The target was the bacterial addiction module toxin RelE: MINRHCCITRNRRTRIFANRWFAKFAAKEKISDATLADAVHRAESGLIDADLGSGLIKQRLAREGGGKSGGYRTILIFRSGGRAIFVFAFAKSAKANLSAAELKVYRKAARIMLELGDGEIETEVEAGRLVEVKDDEQG

The starting binder was a nanobody (VHH): QVQLQESGGGLVQPGGSLRLSCAASGFTFSIYDMRWYRQAPGEEREFVAFIRSDGSSTNYADSVKGRFTISRDNGKNTLYLQMNSLKPEDTAVYFCVAELLGLLESWGQGTQVTVSS

Predicted starting complex, target first:
């Protein structure tokens, strides 16, 4: 039986991924998929901590009962109704700003990743360069 | 456009040493993570070593730990692999790989390392 949210145009859910570095970091720091999904859902609602251009955004992670996740800010590649890709995290106490050189290159990467087709994304997942994040808010 | 050129390969006796270099151009080297991979004839590519863009973190395949050292000089846009205590099993083509945000990979053409008595 096909899940209607997965198979039709009304399935506008943003698919959520992490690059391999962020996935390893999140596992090590015990940052849950639910915390990552919350950051994306806030972005879908227009609650974005900073818009860095070309689909790059900064997003704060929500607290999980006082756990470590409340101390991190993230950079992700984001398009509402398309995909979100977590690429980088900062501890709250760390310098949060990217240099101009970093932004230029990261924006180019964001445009490339957002322009990939679904088949190309599946290839990246199979290669282990992307890890899909579970989104518990299933309709 | 990312350009990567490996050098320093060659023929060496078991127990010997080689230093591989990878010259980078056409991109901002200092914001890319870098890797070495190798491929022996008839085998799949094998991860060898990783170094973070700022040099703060490294990681190695178990088969090379303690013998190989990855390093980078961001001022010279160059990645290095120091290979010590070489074994016949290290015979392979060695590839330099540049990785942006863990998402986009660019590969060099490789340099041959042959360890033979």
């Amino acid at each position: 039986m096909i899940n209607r949210h997965c198979c039709i145009t009304r399935n506008r859910r943003t698919r959520i991924f992490a690059n391999r570095w962020f996935a390893k970091f999140a596992a090590k720091e015990k940052i849950s998929d639910a915390t990552l999904a919350d950051a994306v859902h806030r972005a879908e609602s227009g609650l974005i901590d900073a818009d860095l251009g070309s689909g790059l955004i900064k997003q704060r992670l929500a607290r999980e009962g006082g756990g470590k996740s409340g101390g991190y800010r993230t950079i992700l590649i984001f398009r509402s109704g398309g995909r979100a890709i977590f690429v980088f995290a900062f501890a709250k106490s760390a310098k949060a700003n990217l240099s101009a050189a970093e932004l230029k290159v990261y924006r180019k990467a964001a445009r490339i990743m957002l322009e990939l087709g679904d088949g190309e994304i599946e290839t990246e997942v199979e290669a282990g360069r992307l890890v899909e994040v579970k989104d518990d808010e299933q309709g | 456009q990312v350009q990567l050129q490996e050098s320093g390969g060659g023929l060496v006796q078991p127990g010997g040493s080689l230093r591989l270099s990878c010259a980078a151009s056409g991109f901002t080297f200092s914001i890319y993570d870098m890797r070495w991979y190798r491929q022996a004839p008839g085998e799949e590519r094998e991860f060898v070593a990783f170094i973070r863009s700022d040099g703060s973190s490294t990681n190695y395949a178990d088969s090379v730990k303690g013998r190989f050292t990855i390093s980078r000089d961001n001022g010279k846009n160059t990645l290095y692999l120091q290979m010590n205590s070489l074994k016949p099993e290290d015979t392979a083509v060695y590839f330099c790989v540049a990785e942006l945000l863990g998402l986009l990979e660019s590969w060099g053409q490789g340099t041959q390392v042959t360890v033979s008595s």

The site on the target combined a helical face, including V105, Y106, A109, I112 and M113, with strand residues I85 and V87 and the nearby N19, R20 and R129. The binder met it mainly through CDR3, where L100, L101, L103 and L104 lay between the acidic E99 and E105. Numbering runs sequentially along each chain, not by an antibody scheme.

Every structure, gain and loss described here was computed, not measured. Each design made replacements in the reference, the best binder up to that point.

## Design 1: R35G and L103V

R35G with L103V gave a poorer predicted binder. In CDR1, R35 had sat near the target's like-charged R20, while in CDR3, L103 had rested against target N19, I85, V87, M113 and L130. The variant had no reliable pose, but valine's shorter reach may have cost more than removing the charge gained.

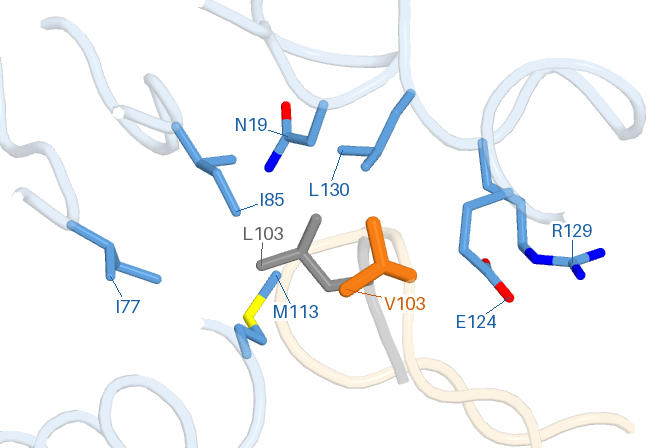
L103V near target I85, M113 and L130, with the old side chain gray, the new one orange and target residues blue. These views use one predicted model apiece and draw its polar contacts as dashes; the text counts only contacts that most of the models share.

## Design 2: L100T and L103Y

With L100T and L103Y, the design ranked far lower. L100 had lain along the target helix at V105, Y106 and A109. Threonine is smaller and more polar, and tyrosine may have crowded the mostly nonpolar space around L103. The complex was too uncertain to show either effect.

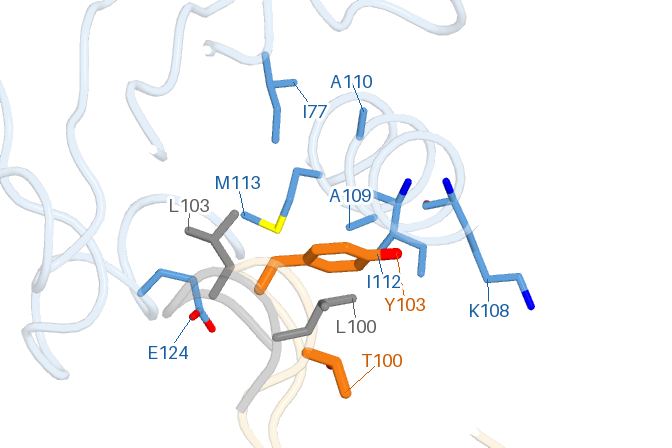
L100T and L103Y, overlaid on the reference pose, near target A109, I112 and M113.

## Design 3: L101Q and L103N

Pairing L101Q with L103N produced a much poorer predicted binder, with no dependable placement. L101 had touched target Y106 and hydrogen-bonded through its backbone to target N19. Both replacements put amides where leucines had been, and burying an amide without hydrogen-bond partners is generally costly.

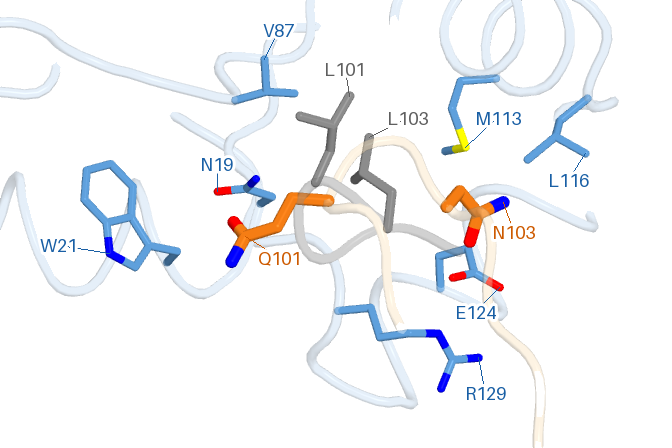
L101Q and L103N, overlaid on the reference pose, near target N19, V87 and M113.

## Design 4: L101I and L104I

The design carrying L101I and L104I ranked lower. L104 had covered target A109, I112 and M113. Isoleucine keeps leucine's size and hydrophobicity but branches closer to the backbone. Although the new contacts were unresolved, the loss suggested that shape mattered at one or both positions.

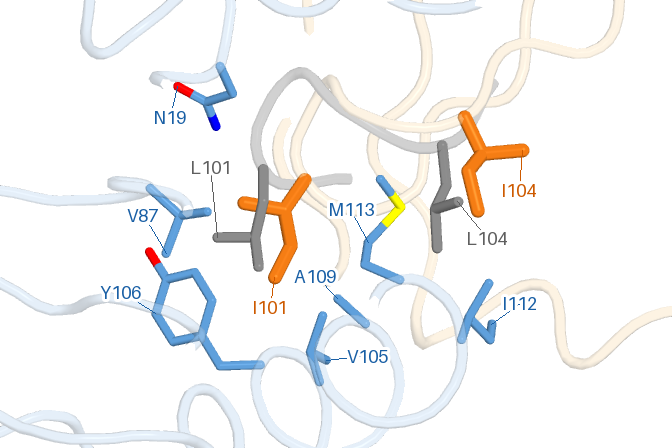
L101I and L104I near target Y106, A109, I112 and M113.

## Design 5: R52L and L100N

R52L and L100N together ranked far below the reference and left the pose uncertain. R52, in CDR2, had only grazed target W21 and F88. The likelier cause was therefore L100N, which offered a polar group to a largely nonpolar helix face.

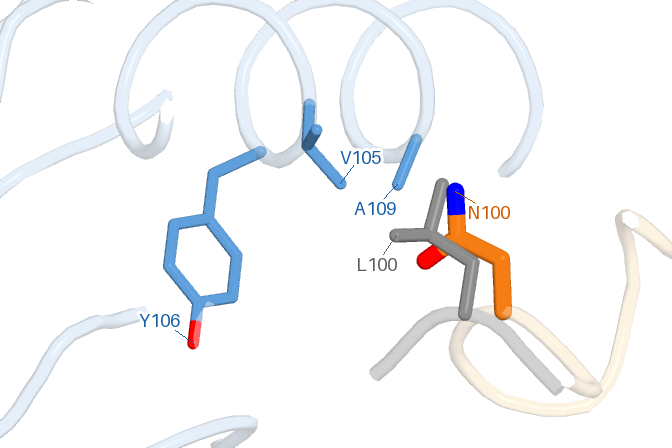
L100N beside target V105, Y106 and A109.

## Design 6: G102A and L104Q

A much poorer predicted binder came from G102A with L104Q. G102, in CDR3, had made only faint contact with target N19, R20 and R129. Glutamine at 104 plausibly matched target I112 and M113 badly, but without a credible pose or a separate test, the alanine's effect remained unknown.

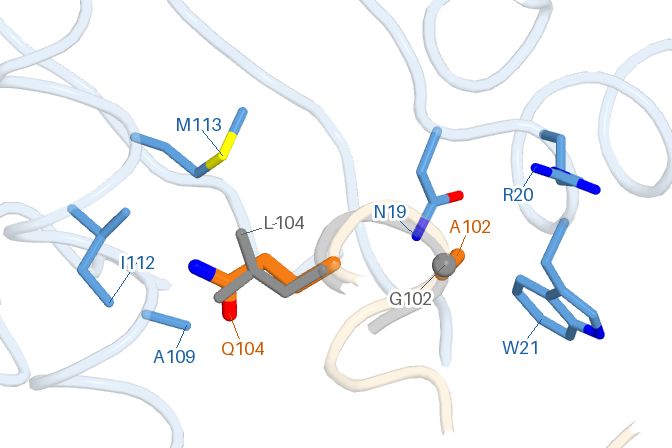
G102A and L104Q, overlaid on the reference pose, near target N19, R20, I112 and M113.

## Design 7: R52F and L103H

Combining R52F with L103H lowered the ranking, and no binding mode was clear. Histidine's flat, polar ring probably suited target I85, V87 and M113 less well than leucine did. Any benefit from an aromatic ring at the peripheral position 52 did not compensate.

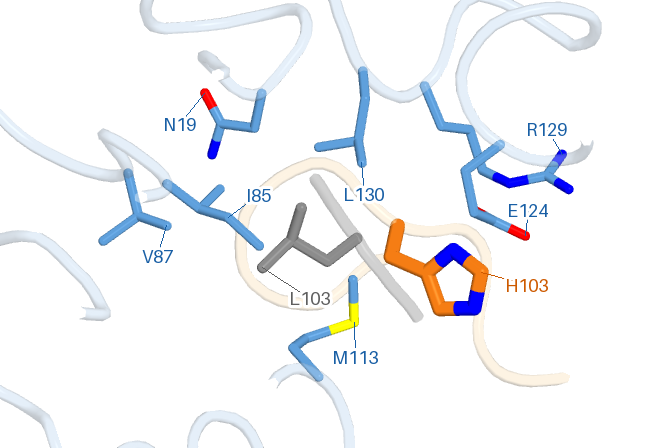
L103H, overlaid on the reference pose, near target I85, V87 and M113.

## Design 8: R52Q and L101Y

R52Q plus L101Y was a poorer predicted binder. Tyrosine could in principle have kept L101's backbone bond to target N19, but its larger ring may have fitted badly beside target Y106. The unsettled pose could not distinguish this from the loss of R52's charge.

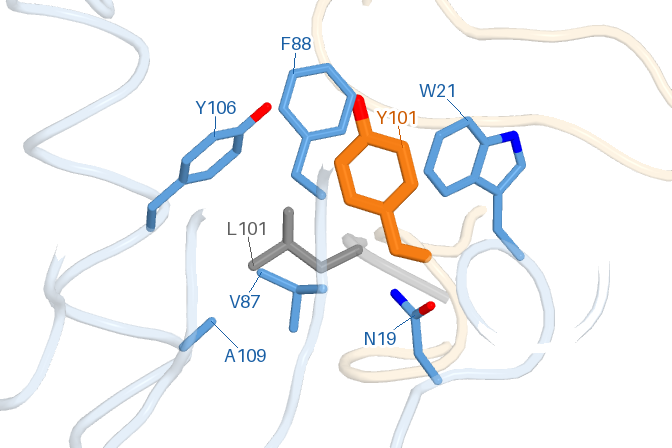
L101Y, overlaid on the reference pose, near target N19, W21 and Y106.

## Design 9: I31P and E105G

I31P and E105G moved the design down the ranking. I31, in CDR1, had contacted target E102 and V105, while the binder's E105 had formed salt bridges with target R20 and R129. Proline restricts the backbone and glycine removes the charge, so either could explain the loss. No trustworthy pose emerged.

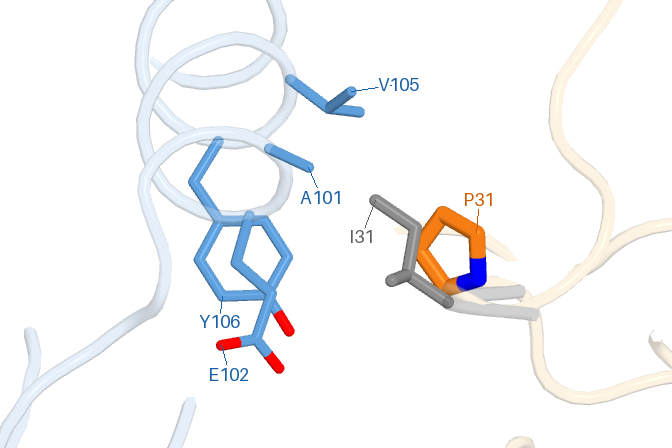
I31P, overlaid on the reference pose, near target E102 and V105.

## Design 10: L100F and E105K

The design with L100F and E105K ranked much lower and could not be placed with confidence. Lysine put a positive charge where glutamate had paired with target R20 and R129, making repulsion a reasonable inference. Phenylalanine may also have been too bulky against the target helix.

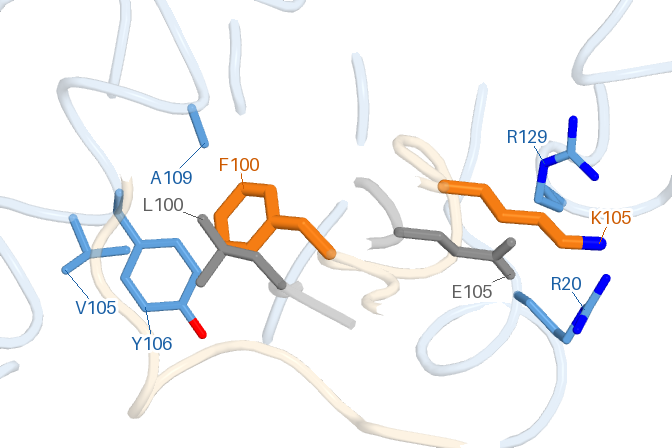
L100F and E105K near target R20, V105, Y106 and R129.

## Design 11: E99D and G102N

E99D with G102N gave a better predicted binder, which became the reference. E99's salt bridge with target R20 was lost, and the shorter aspartate made no stable contact. However, N102 settled against target N19 and W21, which glycine had scarcely engaged. Binder L101 also gained target V105, while L103 lost target L130. The added contact around 102 plausibly drove the gain, though neither replacement was tested alone.

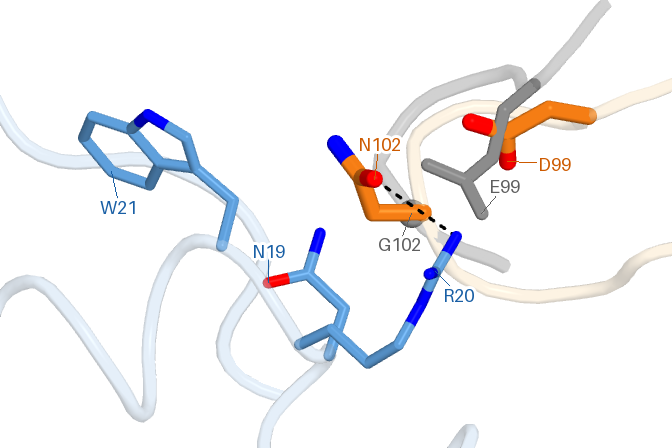
E99D and G102N beside target N19, R20 and W21.

## Design 12: L104V and E105Q

L104V and E105Q ranked far below the new reference. There, L104 had touched target M113 and E124, and E105 had leaned on target R129. Valine shortened the reach, and glutamine removed a negative charge near an arginine. Both were plausible costs, but the variant's contacts could not be established.

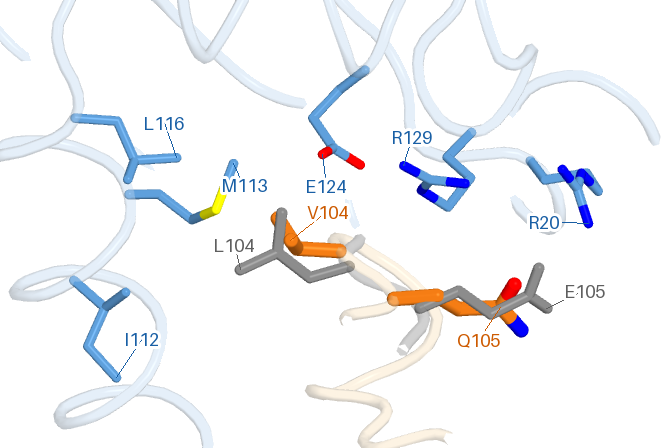
L104V and E105Q near target R20, M113, E124 and R129.

## Design 13: L101I and L104F

A far poorer predicted binder resulted from L101I with L104F, again without a reliable pose. L101 had fitted against target V105 and Y106, and L104 against target M113. Both new side chains were hydrophobic, which suggested, as in design 4, that hydrophobicity alone was not enough.

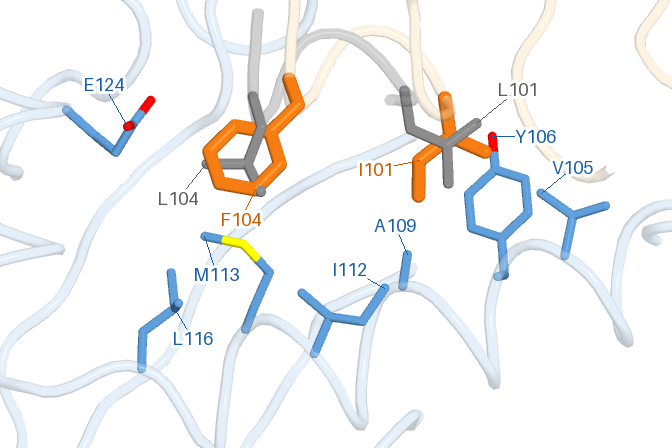
L101I and L104F near target V105, Y106, M113 and E124.

## Design 14: S53W and N102Y

With S53W and N102Y, the design ranked far higher and became the reference. S53, in CDR2, had made no lasting contact, whereas tryptophan spread over target A101, E102 and V105. Binder Y102 kept the contacts with target N19 and W21, added target R20, and formed a backbone-to-backbone hydrogen bond with it. The broad rings probably covered surface that smaller residues had left open, though their separate contributions were unknown.

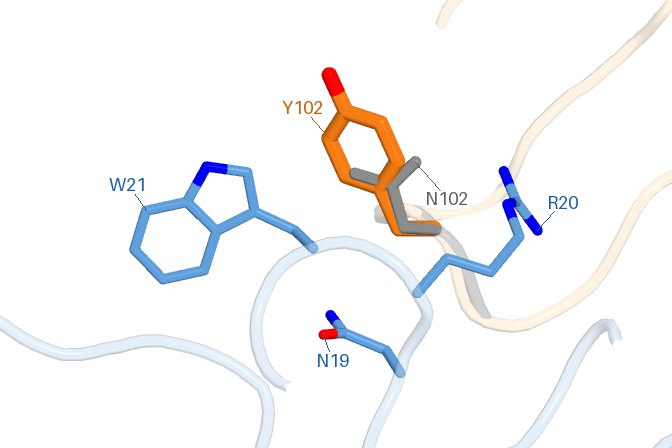
N102Y beside target N19, R20 and W21.

## Design 15: I31P and L100Y

I31P together with L100Y made a much poorer predicted binder. In the reference, I31 had met target V105 and K108, and L100 had met target A109 and I112. No convincing pose was found. Proline may have distorted CDR1, and tyrosine, like the earlier replacements at 100, may have fitted the helix less well than leucine.

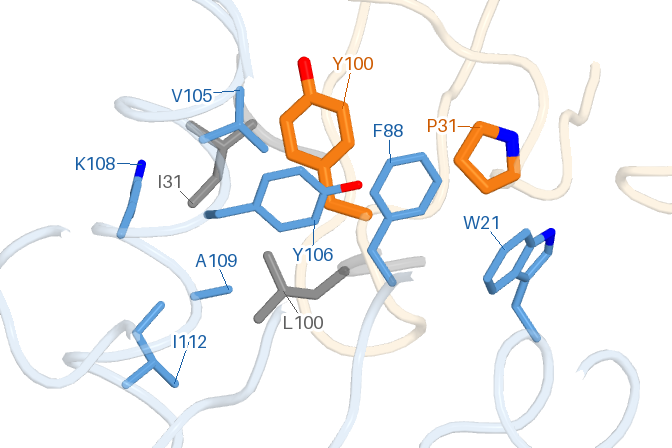
I31P and L100Y, overlaid on the reference pose, near target V105, K108, A109 and I112.

## The resulting binder

Design 14 was the best overall: QVQLQESGGGLVQPGGSLRLSCAASGFTFSIYDMRWYRQAPGEEREFVAFIRWDGSSTNYADSVKGRFTISRDNGKNTLYLQMNSLKPEDTAVYFCVADLLYLLESWGQGTQVTVSS

It carried S53W, E99D and G102Y, ranked far above the start, and had a confidently predicted interface. In that model, binder D99 and E105 both formed salt bridges with target R20, and binder R52 formed one with target E102.

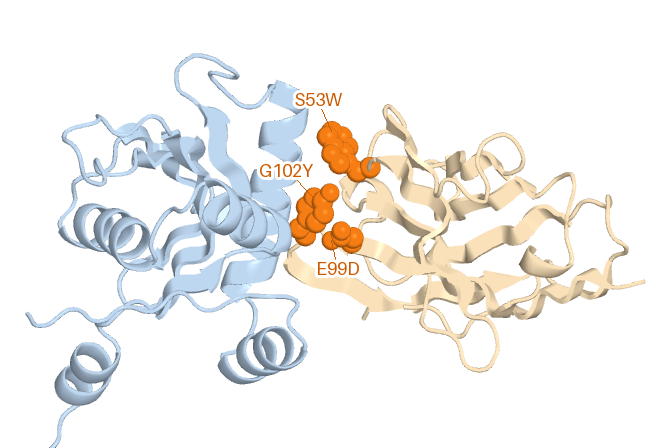
The final complex, with the target pale blue, the binder pale orange and side chains differing from the start as orange spheres.

## What the target wanted

The predictions favored a CDR3 core of leucines: L100 against target A109 and I112, L101 against target V105 and Y106, L103 against target V87 and M113, and L104 against target M113 and L116. Backbone hydrogen bonds from binder 101 and 102 to target N19 and R20 accompanied this core. They also favored large aromatics at two underused positions, tryptophan at 53 on the target helix and tyrosine at 102 beside target W21, with acids at 99 and 105 facing target R20 and I31 kept in CDR1.

The changes to avoid were polar, aromatic or beta-branched substitutes for the leucines, loss or reversal of the charge at binder 105, and proline at 31. Because replacements always came in pairs, these preferences were inferred from recurring patterns, not from isolated effects.